Lecture notes: a helical minibinder on a Rhodococcus YqbH/XkdH family protein

The target is a YqbH/XkdH family protein from Rhodococcus, and the binder is a minibinder of 87 residues. The structures are models, and each effect on binding is likewise a computed judgement, drawn from how a structure prediction model rated the interface, not a measurement. Whether any of these designs really binds is unknown.

Target sequence: MLLRHTCAVKRAVPVGTNGRKEKQQLYASVKSLFIPMPTRAEMENQFSPGTAYDVYFPSTADIKTGDQLVWDGDIFNVRAVRSYKVPRIAHKHVLATREAF
Starting design: QNFSFFDLLIEEVKKSKFGNDKSLLKFLEEQKKKKGEQFRIIFPDESRAKVMAKFLVEQFEEAGSSSEEAKKGLKEYFDEAIEQNFQ

A model of the two together, with the target as the first chain:
Amino acid sequence: MLLRHTCAVKRAVPVGTNGRKEKQQLYASVKSLFIPMPTRAEMENQFSPGTAYDVYFPSTADIKTGDQLVWDGDIFNVRAVRSYKVPRIAHKHVLATREAF
Amino acid sequence: QNFSFFDLLIEEVKKSKFGNDKSLLKFLEEQKKKKGEQFRIIFPDESRAKVMAKFLVEQFEEAGSSSEEAKKGLKEYFDEAIEQNFQ
Repeated sequence: MLLRHTCAVKRAVPVGTNGRKEKQQLYASVKSLFIPMPTRAEMENQFSPGTAYDVYFPSTADIKTGDQLVWDGDIFNVRAVRSYKVPRIAHKHVLATREAF
Repeated sequence: QNFSFFDLLIEEVKKSKFGNDKSLLKFLEEQKKKKGEQFRIIFPDESRAKVMAKFLVEQFEEAGSSSEEAKKGLKEYFDEAIEQNFQ
């Protein structure tokens, strides 16, 4: 299977009625594929070495810039999302960076 | 650059259930001639190009696509990728 990983997705969502937002887990288990970005591409995008990933999702996955992905014990910040809508090979290609803690 | 995205894709097609389809392979060689330079910019890194080539072919295999369906889908993918990267 191509999308052999699973991740949780967190997003800042409104809590209450006063405009306050908190990061909450929207989805516990989303099919995905995490591939470390090659060092050359990482440097070209000005990411810190060893932090950047290409992440692939099904086209139906609800993933947005600013989301956090939780995978393999790490937190990743979604930096960009591209949607390819071609039938039978539709997917989302996500650029994400591992959060240092 | 010492690789071509289309050559990587052709190699994945040859490994797949589509590997004996000469019309599909000829189509991809023609696409290489027409779009090779644009895809050199879209996929400047061989590792990322390999991942995408493998992904595309495996998606058509898992979908149970015919060779004609794969050809049409790949053409649409190439056009969409160019549109997204070159406006």

In the starting model, two binder helices lay against the target. The first, helix 3, ran past several patches. Near its start, Arg48 formed a salt bridge with the target's Asp54 and touched Pro38 and Ala41. Further along, Val51, Met52 and Phe55 met the target's Tyr56 and His91, while Glu58 and Gln59 reached Leu2 near the target's N-terminus. Phe60 covered the target's Arg88 and Ile89. On helix 4, Glu69 paired with the target's Arg88, Glu76 and Glu80 lay along the loop near Val86, and Gln84 and Asn85 hydrogen-bonded around the target's Arg82 and Ser83. Each round below changed one residue of the incumbent, the best design so far, and was compared with it.

Round 1 made the mutation Phe60Leu on helix 3. Predicted binding was much stronger, so Leu60 was carried forward. Phe60 had touched the target's Arg88 and Ile89; Leu60 kept only Ile89. Elsewhere, Arg48 gained the target's Met37, Val51 gained Ile35 and Phe55 gained Leu3. A likely reason is that the smaller side chain let the rest of the helix settle more closely.

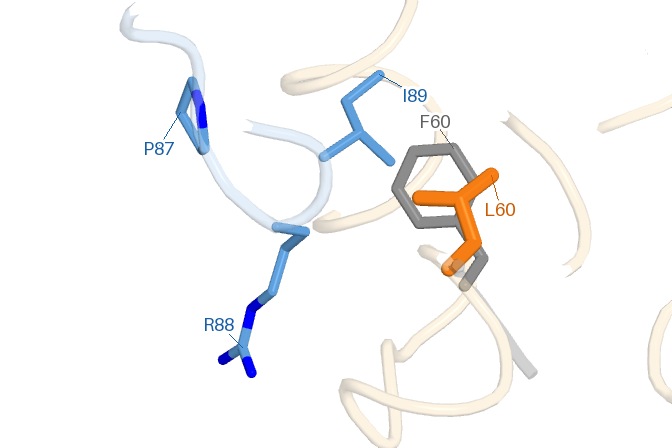
Close-up of Phe60Leu, with the old side chain in gray, the new one in orange and the target's Pro87, Arg88 and Ile89 in blue. Each close-up shows one of several predicted models, with close polar atoms joined by dashes; some don't hold up in repeat predictions, and the text doesn't count them.

Round 2 was Glu58Gln, also on helix 3. It made no real difference to predicted binding, and Glu58 stayed. Both side chains rested against the target's Leu2. The two are similar in size, so the negative charge probably matters little here.

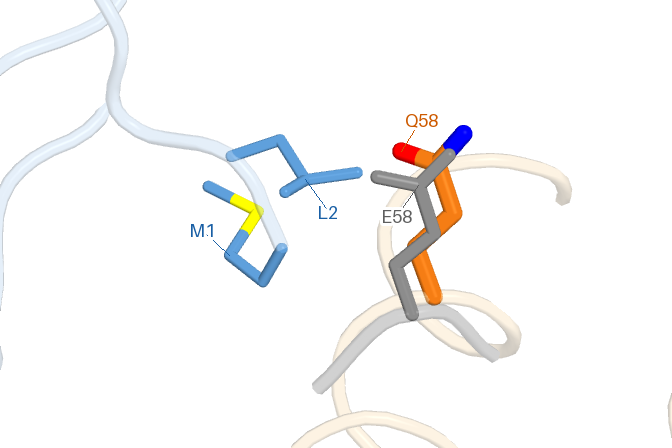
Close-up of Glu58Gln beside the target's Met1 and Leu2.

Round 3 returned to that position with Glu58Phe. This was a poorer predicted binder, and the incumbent was kept. Phe58 touched the target's Met1 as well as Leu2, so it gained a contact without gaining predicted strength. The contacts don't explain why.

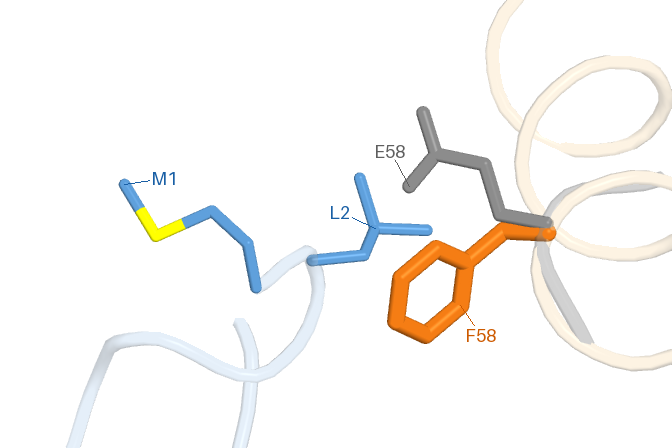
Close-up of Glu58Phe beside the target's Met1 and Leu2.

Round 4 moved to the start of helix 4 with Glu69Met. The mutant was predicted to bind much worse and was dropped. Glu69 had formed a salt bridge with the target's Arg88; Met69 still touched that arginine but, being uncharged, could not pair with it. The hydrogen bond from the backbone of the binder's Ala63 to Arg88 vanished too. Loss of the opposite charge is the likeliest reason.

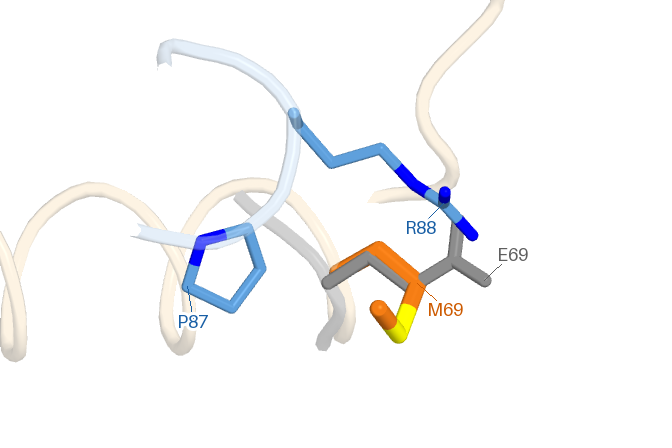
Close-up of Glu69Met beside the target's Pro87 and Arg88.

Round 5 tested Gln59Asp on helix 3. Predicted binding was much weaker, and Gln59 remained. In the incumbent, Gln59 touched the target's Ile89 and its side chain hydrogen-bonded to the backbone of Ala90. Asp59 touched Arg88 and Ile89 but lost that hydrogen bond, which probably cost more than the new contact returned. Contacts nearer the start of the helix also shifted, with Arg48 losing Met37 and Val51 losing Ile35.

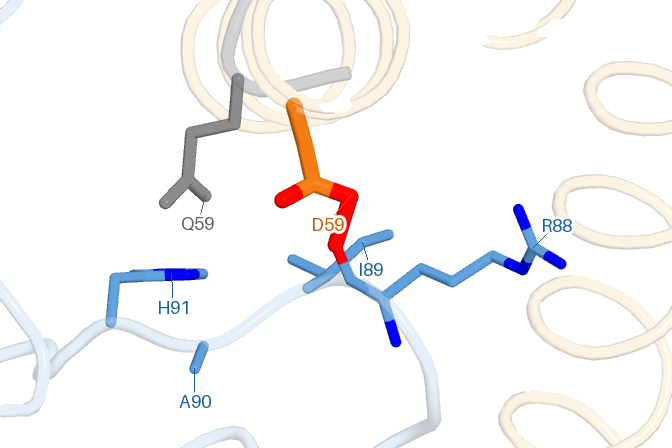
Close-up of Gln59Asp beside the target's Arg88, Ile89, Ala90 and His91.

Round 6 turned to the far end of helix 4 with Gln84Ala. The result was a much poorer predicted binder, so the incumbent stood. Gln84 had touched the target's Tyr84 and hydrogen-bonded through its side chain to the backbone of Ser83. Ala84 touched only Arg82. Its small, nonpolar side chain cannot make such a hydrogen bond, a likely part of the loss. The neighbouring Asn85 also lost its hydrogen bond to Arg82.

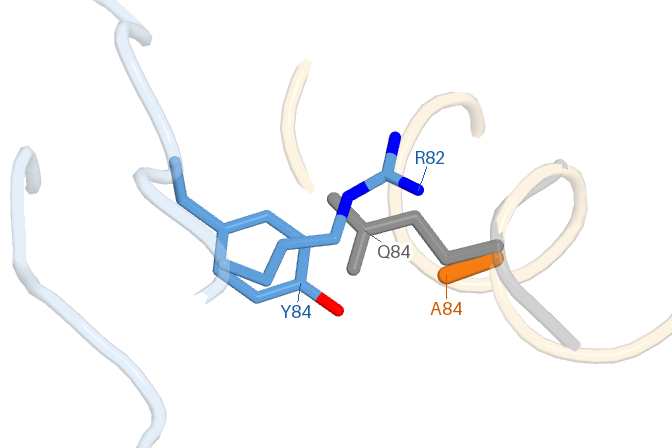
Close-up of Gln84Ala beside the target's Arg82 and Tyr84, with the old binder laid onto the new pose.

Round 7 went back to the charged position with Glu69Asp. It was predicted to bind worse, though the drop was smaller than with methionine, and Glu69 was retained. Asp69 kept both the contact and the salt bridge with the target's Arg88. Yet the backbone hydrogen bond from Ala63 to Arg88 was lost again, as was the contact between the binder's Ser65 and that arginine. Aspartate is shorter than glutamate, and keeping the salt bridge may have pulled the surroundings out of place.

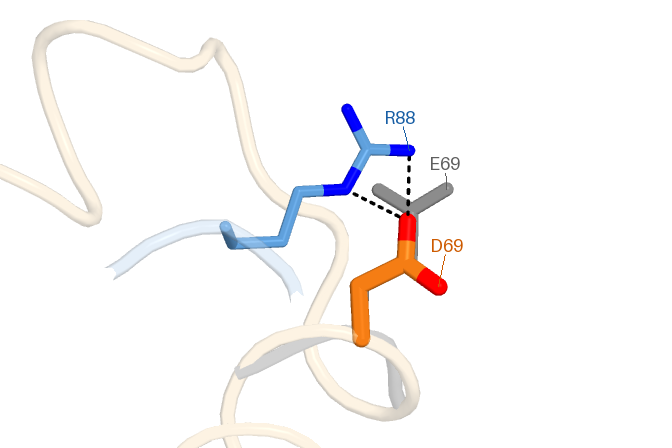
Close-up of Glu69Asp beside the target's Arg88.

Round 8 tried Gln59His. Predicted binding fell heavily, and the mutation was not kept. His59 still touched the target's Ile89, but the hydrogen bond to the backbone of Ala90 was gone, just as with aspartate. That shared loss is the most plausible reason for both results. Arg48 also let go of Met37, and Lys72 of Pro87.

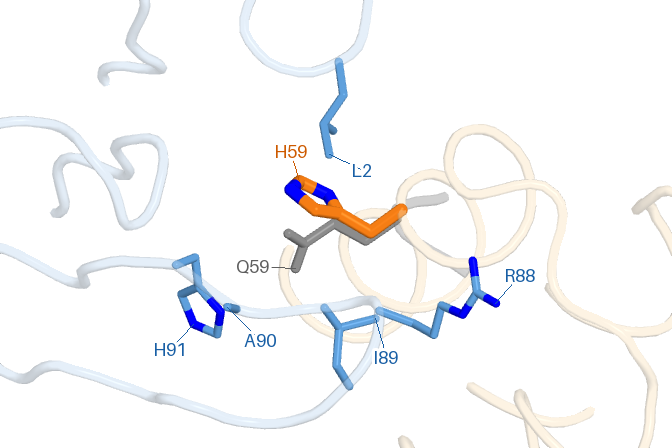
Close-up of Gln59His beside the target's Leu2, Arg88, Ile89, Ala90 and His91.

Round 9 introduced Gly73Glu on helix 4. This was a much poorer predicted binder, and Gly73 stayed. The glycine had made only slight contact with the target's Val86, Pro87 and Ile89, whereas Glu73 touched Val86 and Arg88 and formed a salt bridge with Arg88. Even so, Gln59 lost its hydrogen bond to the backbone of Ala90, and Arg48 lost Met37. Perhaps there was too little room for a side chain at this point.

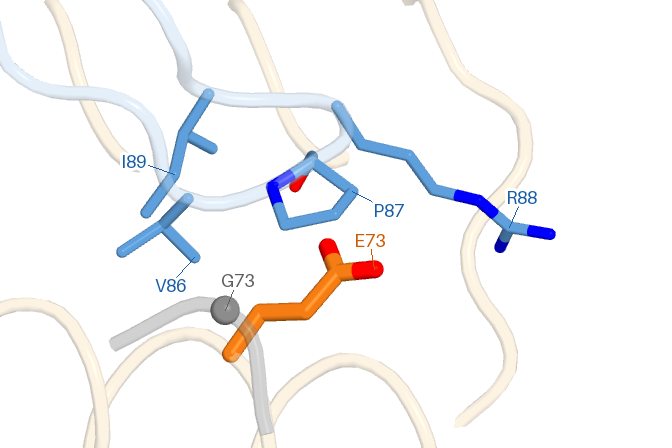
Close-up of Gly73Glu beside the target's Val86, Pro87, Arg88 and Ile89.

Round 10 gave position 84 a smaller relative of glutamine, Gln84Asn. It was predicted to bind much worse, and the incumbent held. Asn84 had only faint contact with the target's Arg82 and Tyr84, and the hydrogen bond to the backbone of Ser83 was missing. Asparagine carries the same amide group on a shorter side chain, so reach is the probable difficulty.

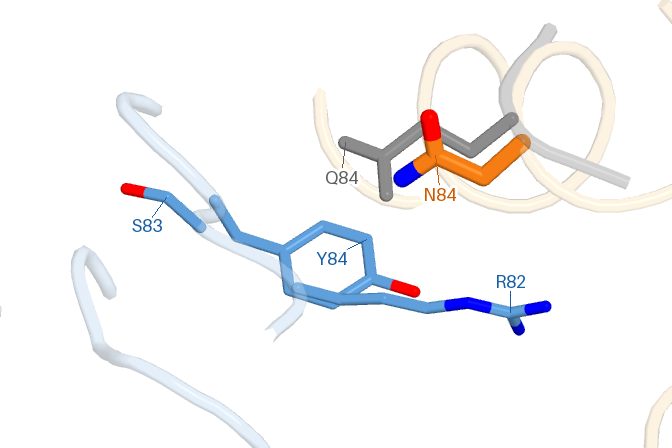
Close-up of Gln84Asn beside the target's Arg82, Ser83 and Tyr84.

Round 11 revisited the residue set in the first round, with Leu60His. Predicted binding was about level with the incumbent, which kept Leu60. His60 still touched the target's Ile89. The binder's Leu56 and Tyr77 lost their contacts with Ile89, while Gln59 gained a hydrogen bond to its backbone. These gains and losses may roughly have cancelled.

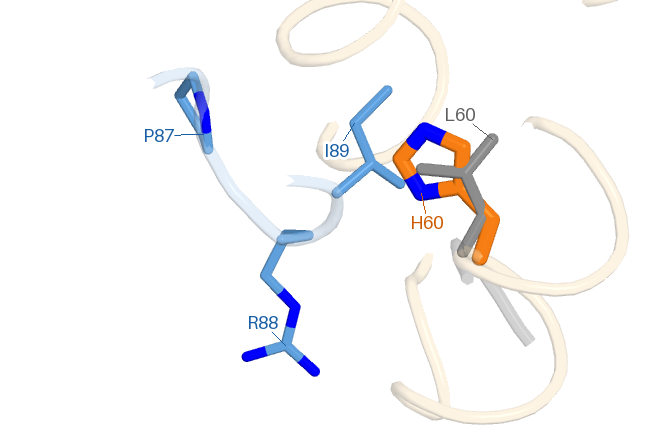
Close-up of Leu60His beside the target's Pro87, Arg88 and Ile89.

Round 12 made the mutation Phe55Ile in the middle of helix 3. Predicted binding was weaker, and Phe55 was retained. The phenylalanine had spanned the target's Leu2, Leu3, Tyr56 and His91; Ile55 reached only Leu2 and Tyr56. The smaller, non-aromatic side chain probably covers too little of this patch.

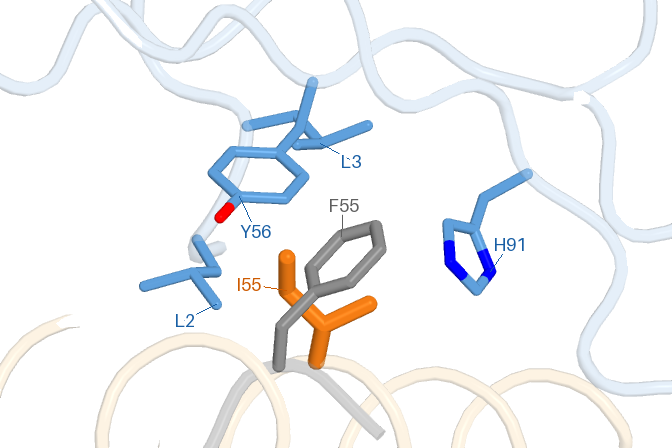
Close-up of Phe55Ile beside the target's Leu2, Leu3, Tyr56 and His91.

Round 13 placed a greasy residue at the helix 4 glycine, Gly73Leu. The predicted loss was large, and the glycine survived. Leu73 touched the target's Val86 and Arg88, but Arg48 lost Met37 and Pro38, and Phe55 lost Leu3. Since a charged and a greasy side chain both fared badly here, bulk itself is the likelier problem.

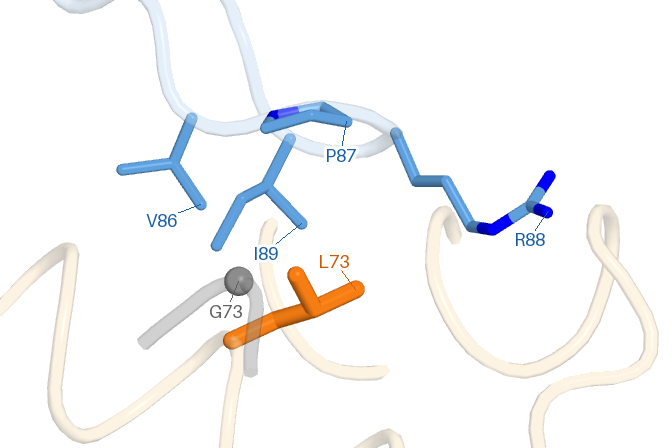
Close-up of Gly73Leu beside the target's Val86, Pro87, Arg88 and Ile89.

Round 14 tried Gln84Ile. It was a far poorer predicted binder, and Gln84 stayed in place. Ile84 touched the target's Arg82 and Tyr84, so contact was not lacking. What it lacked was the hydrogen bond to the backbone of Ser83, which a purely hydrocarbon side chain cannot make.

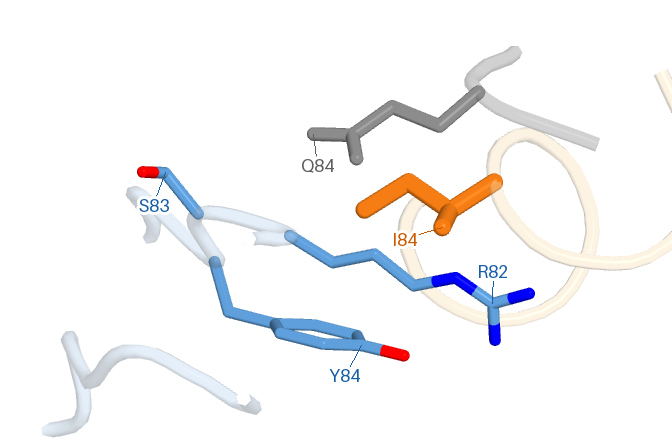
Close-up of Gln84Ile beside the target's Arg82, Ser83 and Tyr84.

Round 15 was Met52Lys on helix 3. The mutant was predicted to bind better and became the new incumbent, carrying Lys52 together with Leu60. Met52 had touched the target's Tyr56 and His93. Lys52 kept both contacts and added hydrogen bonds to His91 and His93, which probably account for the gain.

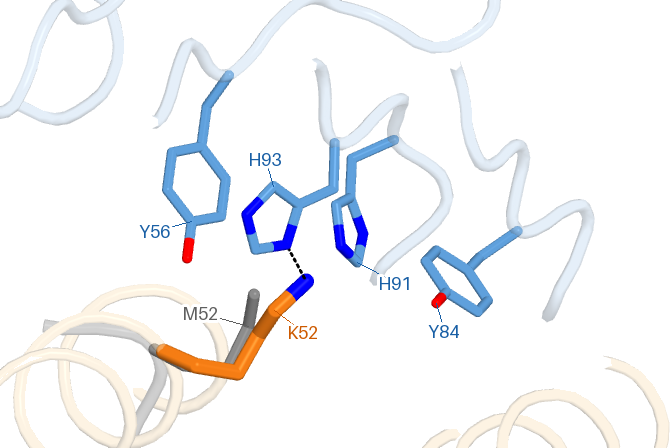
Close-up of Met52Lys beside the target's Tyr56, Tyr84, His91 and His93.

Round 16 reversed a charge on helix 3 with Glu62Lys. Predicted binding barely moved, and Glu62 was kept. Either side chain touched the target's Leu2. The binder's Lys54 and Glu58 gained contacts with Met1, and Glu58 a hydrogen bond to the backbone of Leu2, without visible benefit. Leu2 is uncharged, which may be why the sign of the charge mattered little.

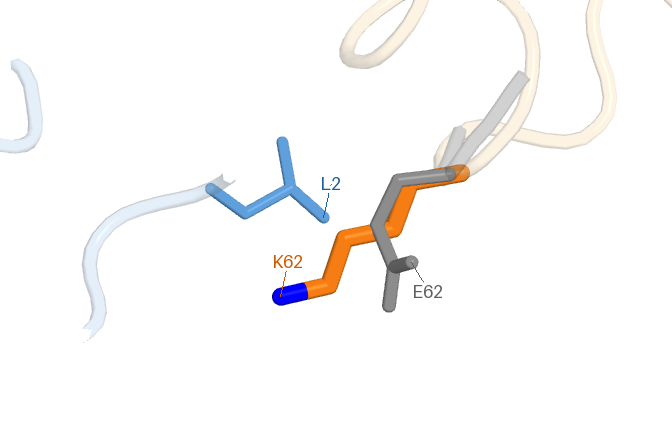
Close-up of Glu62Lys beside the target's Leu2.

Round 17 tested Ser47Leu near the start of helix 3. It was predicted to bind about as well as the incumbent, so Ser47 remained. The serine had only grazed the target's Pro38, while Leu47 made fuller contact. The extra greasy surface seems to have added little.

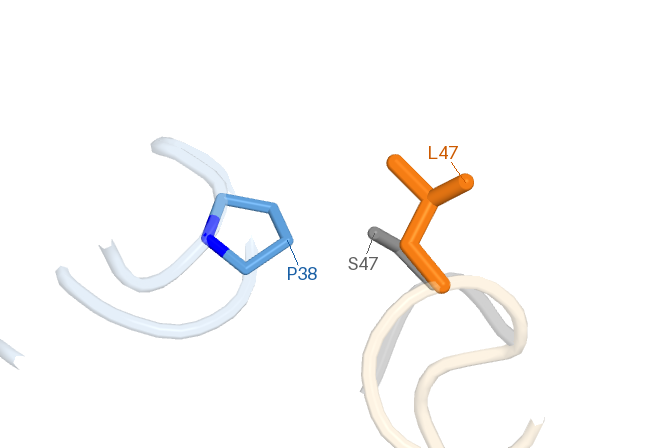
Close-up of Ser47Leu beside the target's Pro38.

The best design overall was therefore the starting sequence with Met52Lys/Phe60Leu. Its predicted binding is much stronger than that of the starting design, and its modelled interface is a confident one.

Final design: QNFSFFDLLIEEVKKSKFGNDKSLLKFLEEQKKKKGEQFRIIFPDESRAKVKAKFLVEQLEEAGSSSEEAKKGLKEYFDEAIEQNFQ

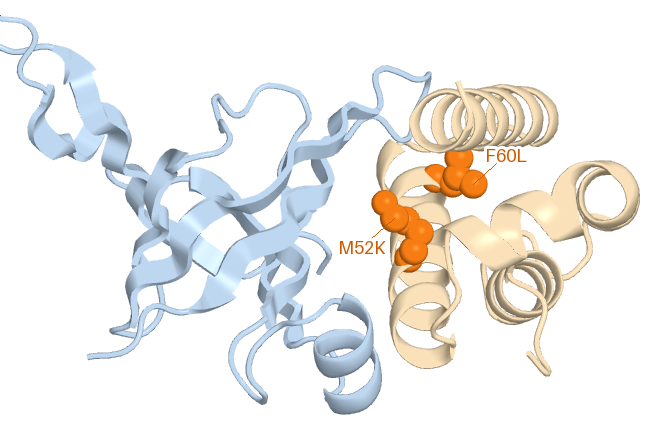
The whole final complex, with the target in pale blue, the binder in pale orange and the side chains that differ from the start as orange spheres.

What does this target want from a binder? The predictions favor a few polar anchors set among well-fitted greasy contacts. Around the target's Arg88, they favor a glutamate at position 69: methionine lost the charge, and aspartate did worse even with the salt bridge intact. At positions 59 and 84 they favor glutamine, whose side chain hydrogen-bonds to the target's backbone at Ala90 and Ser83. Every replacement tried at either position lost that bond and fell far behind, although other contacts shifted as well.

Near the target's Tyr56, His91 and His93, the predictions favor a broad aromatic residue at position 55 over isoleucine, and a lysine at 52 over methionine. Against Ile89, leucine at 60 was far better than phenylalanine, but histidine matched it, so moderate size may matter more than greasiness. Position 73 is best left as glycine, since both larger side chains tried there were costly despite making new contacts. Positions 47 and 62 tolerated the one change each received, and 58 accepted glutamine but not phenylalanine. The broader caution is that an added contact, or even an added salt bridge, is no gain in these predictions if it disturbs the anchors elsewhere.